Q: The target is a DUF91 domain-containing protein from Archaea, and the binder is a nanobody.

Target sequence: MIKAKLIKHDRYVKELVSLIRPNYDSISTHIFLSNNKRVIGEIDIVAEKNGKIDVFEVKCSYRIYKARQQLRKIKKYLDKPINNFFFYCGSANLLHLINI

Starting nanobody: QVQLVESGGGLVQAGGSLTLSCVASGRTSSAIAMGWFRQAPGKEREFVAAIILFLDSTNYADSVKGRFTISRDDAKNTVYLQMNSLKPEETAVYYCAAASSIRFGLYEELVDYWGQGTQVTVSS

A: All structures and binding outcomes here come from computation rather than measurement.

Q: Numbering each chain sequentially, is the nanobody mutant with Ala31Asn and Ile102Leu likely to improve, impair or maintain binding?

A: Likely to impair it greatly. In the starting design, Ala31 in CDR1 only grazes the target's Leu97, while Ile102 in CDR3 rests against the target's Leu95 and hydrogen-bonds with it, backbone to backbone. The mutant has no reliably modelled placement, and neither mutation can be blamed individually. The starting design remains the reference, the best so far.

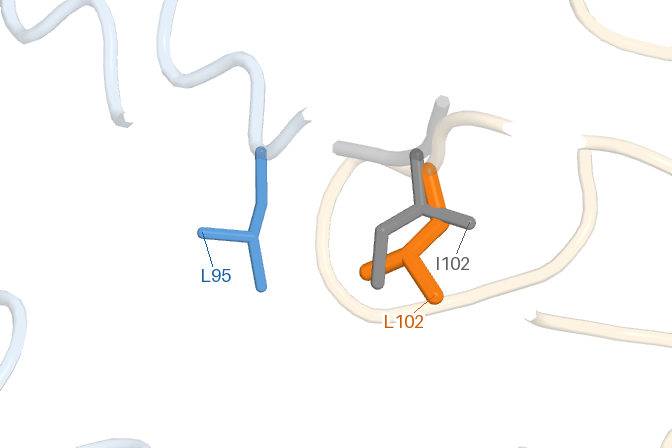
Ile102Leu beside the target's Leu95, with the old side chain gray, the new one orange and target residues blue. Only one of the repeated predictions is pictured each time, with dashes for its possible hydrogen bonds; some don't hold up in repeat predictions, and the text doesn't count them.

Q: Is Asp56Ala a predicted improvement or a regression?

A: A regression. This CDR2 residue loses its negative charge, but aspartate and alanine both just brush the target's Asn23, so the contacts don't explain the decline.

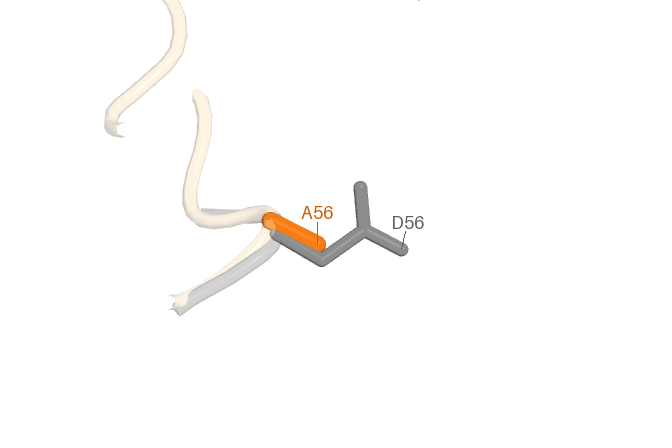
Asp56Ala, with no target residue near enough to be drawn.

Q: Does Ile102Gln make the nanobody a weaker predicted binder?

A: Yes, far weaker. Glutamine puts a polar amide where isoleucine offered a hydrophobic surface to the target's Leu95, plausibly a poor match. No dependable binding arrangement emerges, so the new contacts are unknown.

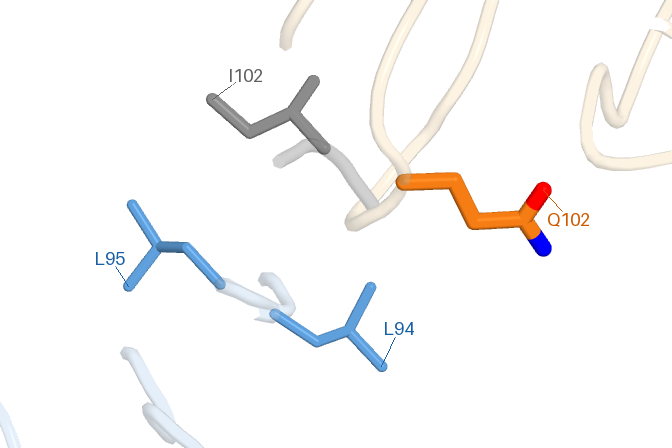
Ile102Gln, laid onto the reference's pose, with the target's Leu94 and Leu95.

Q: Which way does predicted affinity move with Ser101Arg?

A: Upward. Serine at this CDR3 position lies against the target's Leu94. Arginine keeps that contact and also reaches the target's His96. Its long side chain probably helps by covering more of this strand. This mutant becomes the reference.

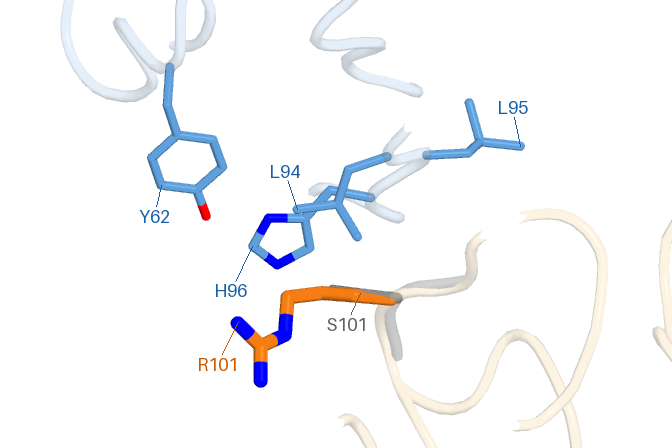
Ser101Arg with the target's Tyr62, Leu94, Leu95 and His96.

Q: Do Asp56Glu and Arg103Lys together compromise modelled binding relative to that reference?

A: No, they improve it. Both preserve charge. Asp56 has no consistent target contact in the reference, whereas the longer glutamate just reaches the target's Lys49. In CDR3, lysine stays against the target's Leu94 but gives up arginine's hydrogen bond to the backbone of the target's Ala92. These contacts don't clearly account for the gain, and neither mutation can take sole credit. Both are carried forward.

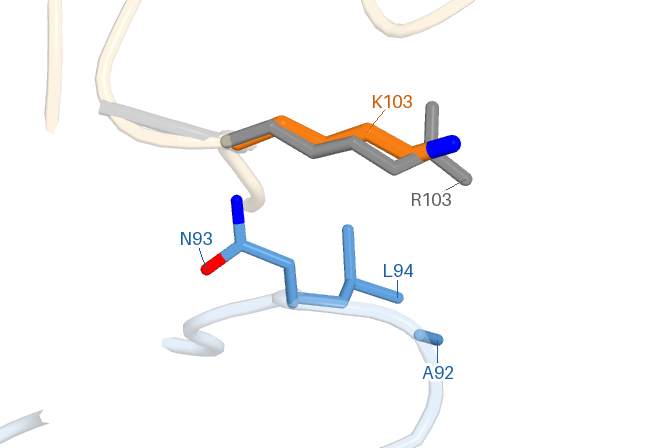
Arg103Lys with the target's Ala92, Asn93 and Leu94.

Q: Judge the mutant combining Ile102Val and Phe104Ile: does predicted binding drop?

A: Yes, steeply. In the reference, Ile102 sits against the target's Leu95, and Phe104 in CDR3 nestles among the target's Leu16, Leu19, Tyr88 and Leu95. Both replacements are hydrophobic but smaller, so they may leave this surface underfilled. The mutant's placement is too uncertain to confirm that, and this pairing cannot separate their effects.

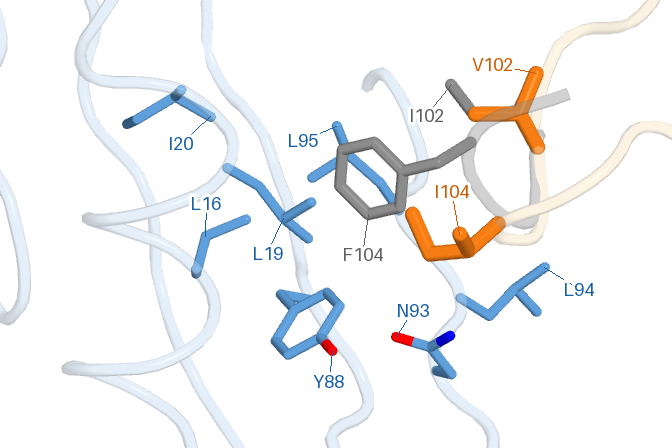
Phe104Ile and Ile102Val with the target's Leu16, Leu19, Tyr88 and Leu95 among their neighbors.

Q: Would you expect Phe104Trp to improve, impair or maintain binding?

A: It likely improves it. Tryptophan retains phenylalanine's contacts with the target's Leu16, Leu19, Tyr88 and Leu95, extends to Ile20 and forms a hydrogen bond with Asn93. The larger indole seems to fill this hydrophobic site better, and it has an NH donor that phenylalanine lacks. Trp104 joins the reference.

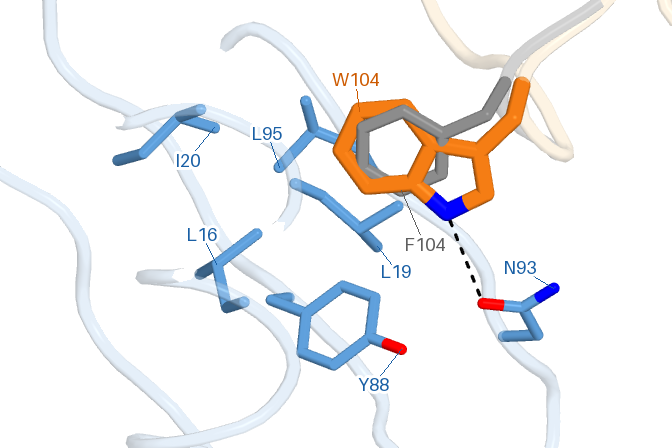
Phe104Trp with the target's Leu16, Leu19, Ile20, Tyr88, Asn93 and Leu95.

Q: Is Ile102Val on its own a predicted step forward or back?

A: A long step back. Valine preserves the backbone hydrogen bonding with the target's Leu95 but loses isoleucine's side-chain packing there. The nanobody's Trp104 also loses touch with the target's Ile20. Removing a single carbon apparently loosens the fit beyond position 102 itself.

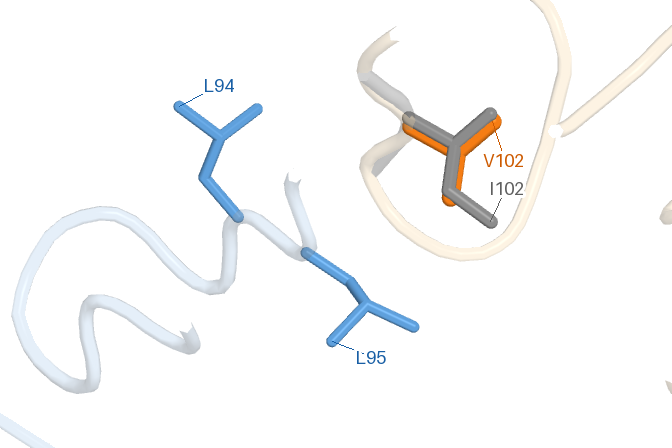
Ile102Val with the target's Leu94 and Leu95.

Q: Does Ile102Trp weaken the computed binding?

A: Yes, severely. Again the backbone pairing with the target's Leu95 survives and the packing against it disappears. The nanobody's Ile32 gains contact with the target's Leu97, and its Ser100 gains a backbone hydrogen bond to the target's His96. However, Phe54 in CDR2 comes away from the target's Ile20, Tyr24 and Phe56, suggesting that the bulky ring shifts the interface. With smaller, larger and polar replacements all faring badly, position 102 seems to need isoleucine's particular shape.

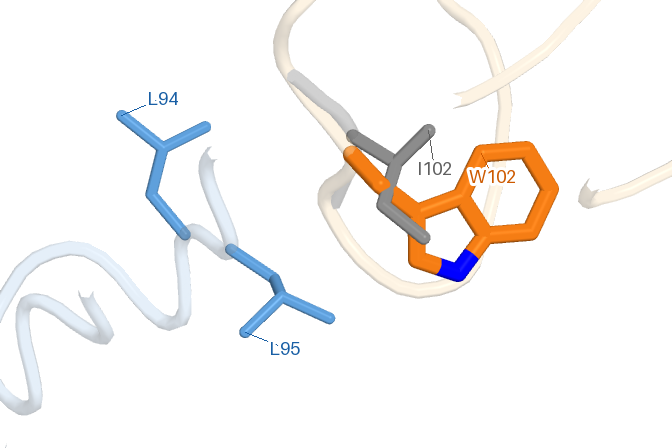
Ile102Trp with the target's Leu94 and Leu95.

Q: Where does Ser30Gly take the predicted affinity?

A: It stays about where it is. Serine in CDR1 skims the target's Leu97 and Asn99, and glycine skims only Leu97. Such marginal contact probably contributes little. The reference keeps Ser30.

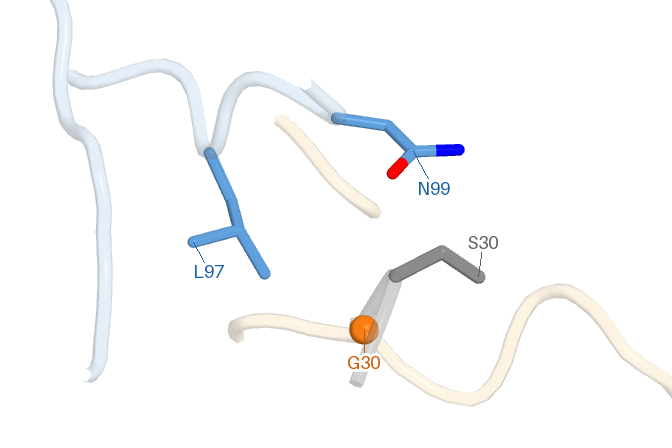
Ser30Gly with the target's Leu97 and Asn99.

Q: Does Arg27Ser compromise binding in the predictions?

A: No, it roughly matches the reference. Arginine, also in CDR1, has only a glancing contact with the target's Asn99, and serine has no lasting contact at all. Neither length nor positive charge appears important at this edge of the interface. The reference is unchanged.

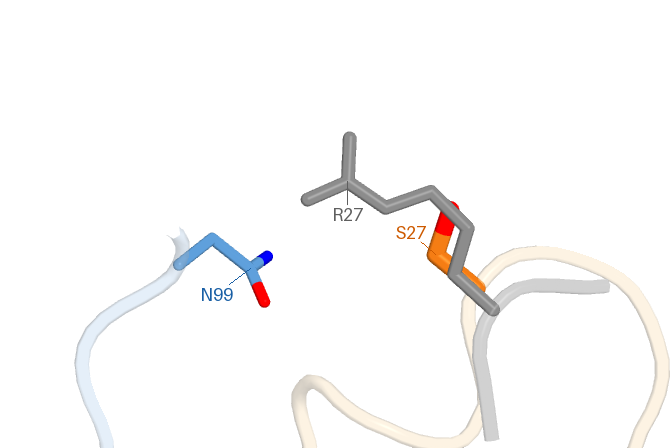
Arg27Ser with the target's Asn99.

Q: Does modelled binding fall with Ser100Asn?

A: No, it holds about steady. Either residue at this CDR3 position hydrogen-bonds through its backbone to the backbone of the target's Leu97. That interaction needs no side-chain atoms, which probably explains why another small polar residue is tolerated. Ser100 stays.

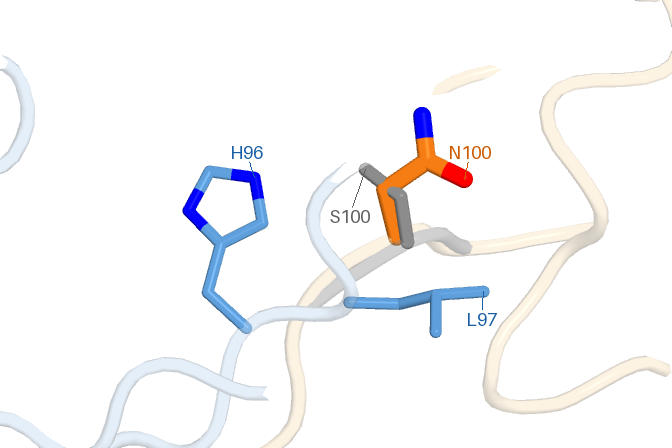
Ser100Asn with the target's His96 and Leu97.

Q: What is your estimate for Leu55Asn: better, worse or similar binding?

A: Likely worse. Leucine in CDR2 leans on the target's helix at Ile20 and Asn23. Asparagine stays against Asn23 and hydrogen-bonds to it, but no longer reaches Ile20. Elsewhere, the nanobody's Phe54 loses the target's Phe56, and its Trp104 loses the target's Tyr88. The new bond may not make up for the looser packing of those aromatic rings.

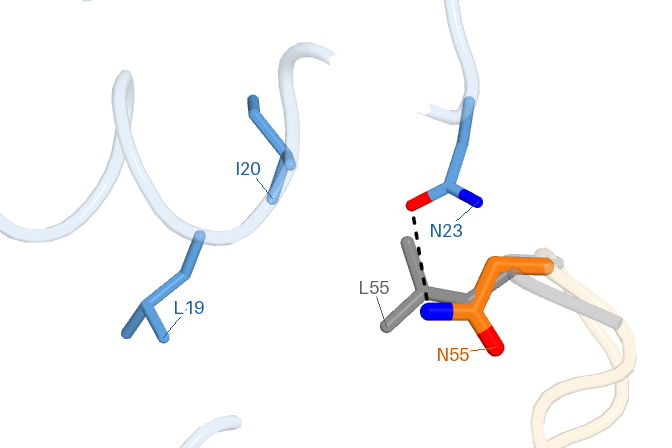
Leu55Asn with the target's Leu19, Ile20 and Asn23.

Q: Is Phe54Ile predicted to be an improvement or a regression?

A: A large regression. Phenylalanine spans the target's Ile20, Tyr24, Phe56, Phe86 and Leu95, and its backbone hydrogen-bonds to Asn23. Isoleucine keeps only Phe86 and Leu95. The nanobody's Arg101 also loses the target's Leu94, and its Trp104 loses the target's Ile20.

There are gains: the nanobody's Ile32 meets the target's Leu97, and its Glu56 forms a salt bridge with the target's Lys49. They do not compensate, which suggests that this aromatic-rich site needs a broad, flat ring rather than hydrophobicity alone.

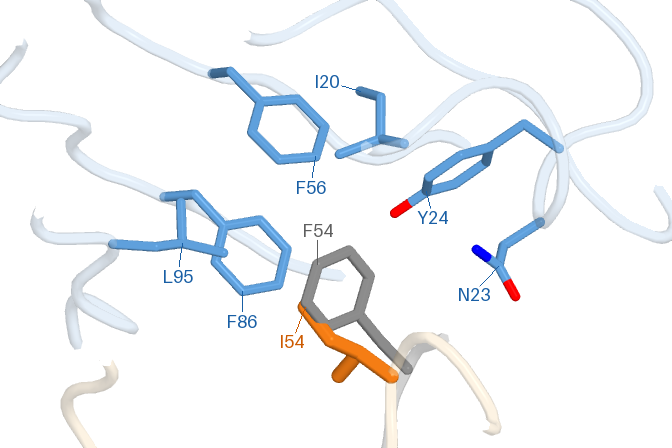
Phe54Ile with the target's Ile20, Asn23, Tyr24, Phe56, Phe86 and Leu95.

Q: Do Ile102Arg and Leu110Pro together make a weaker predicted binder?

A: Yes, a much weaker one, with no trustworthy placement on the target. Arginine brings length and charge to the spot where isoleucine fits against the target's Leu95. Leu110 in CDR3 hardly meets the target's Leu94 in the reference, but proline could distort the loop. The other results at position 102 make arginine a suspect, though the mutations are not separated here.

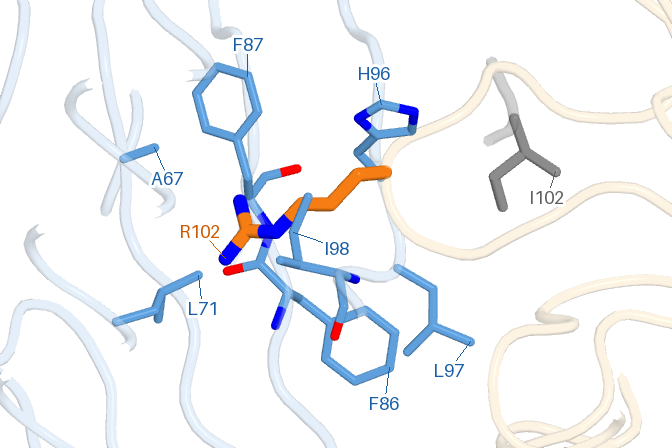
Ile102Arg, laid onto the reference's pose, near target residues including Leu71, Phe86, Phe87, His96 and Leu97.

Q: In which direction does Leu55Gln move the expected affinity?

A: Hardly at all. Like asparagine, glutamine gives up leucine's contact with the target's Ile20 while staying against Asn23. It hydrogen-bonds to Asn23, including through its own backbone, and to the backbone of the target's Leu19. The nanobody's Phe54 and Trp104 keep their contacts this time. Glutamine's extra reach may let polar bonds replace the lost packing without disturbing its neighbors. The reference retains Leu55.

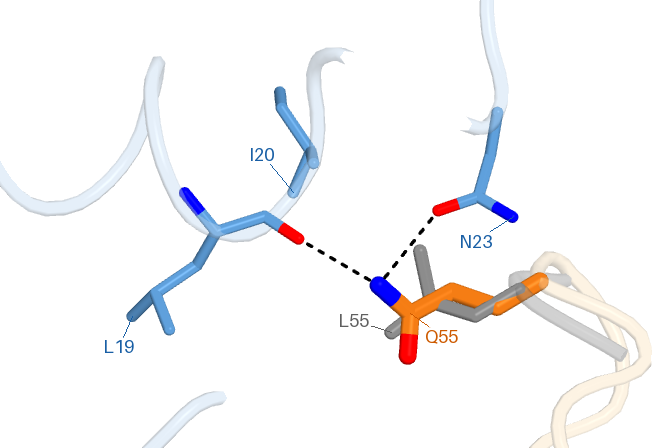
Leu55Gln with the target's Leu19, Ile20 and Asn23.

Q: Which design is best overall?

A: The reference carrying Asp56Glu, Ser101Arg, Arg103Lys and Phe104Trp. It is predicted to bind far better than the starting nanobody, and its interface is modelled with confidence.

Final nanobody: QVQLVESGGGLVQAGGSLTLSCVASGRTSSAIAMGWFRQAPGKEREFVAAIILFLESTNYADSVKGRFTISRDDAKNTVYLQMNSLKPEETAVYYCAAASRIKWGLYEELVDYWGQGTQVTVSS

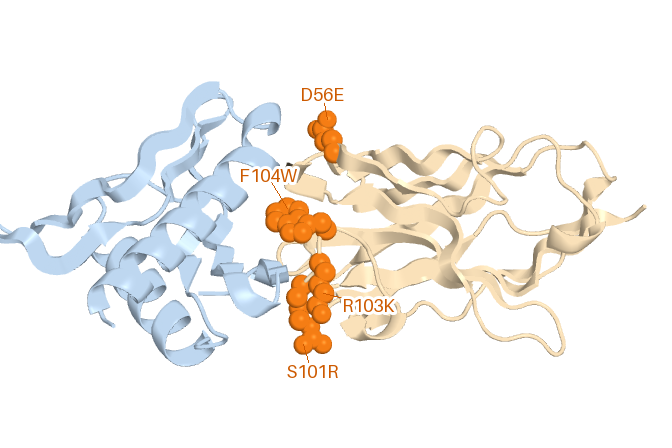
The final complex, with the target pale blue, the nanobody pale orange and the side chains that differ from the start as orange spheres.

Q: What does this target want from a binder?

A: The predictions favor a CDR3 that pairs backbone to backbone with the target's strand, using position 100 for Leu97 and position 102 for Leu95, with closely fitting hydrophobic side chains around Leu95.

On the nanobody, that means isoleucine at 102, phenylalanine at 54 for the target's Tyr24, Phe56 and Phe86, and tryptophan at 104 for the target's Leu16, Leu19, Ile20 and Tyr88, with a hydrogen bond to Asn93. The nanobody's Ile32 adds contact with the target's Phe86 and Leu95, though its contribution is untested.

A long arginine at 101 is favored for covering the target's Leu94 and His96, and Glu56 and Lys103 are supported as a pair. Position 55 accepts leucine or glutamine against the target's helix, while positions 27, 30 and 100 tolerate the changes tried.

The predictions argue against replacing Ile102, even with valine, against trading the ring at 54 for isoleucine, and against asparagine at 55 or alanine at 56.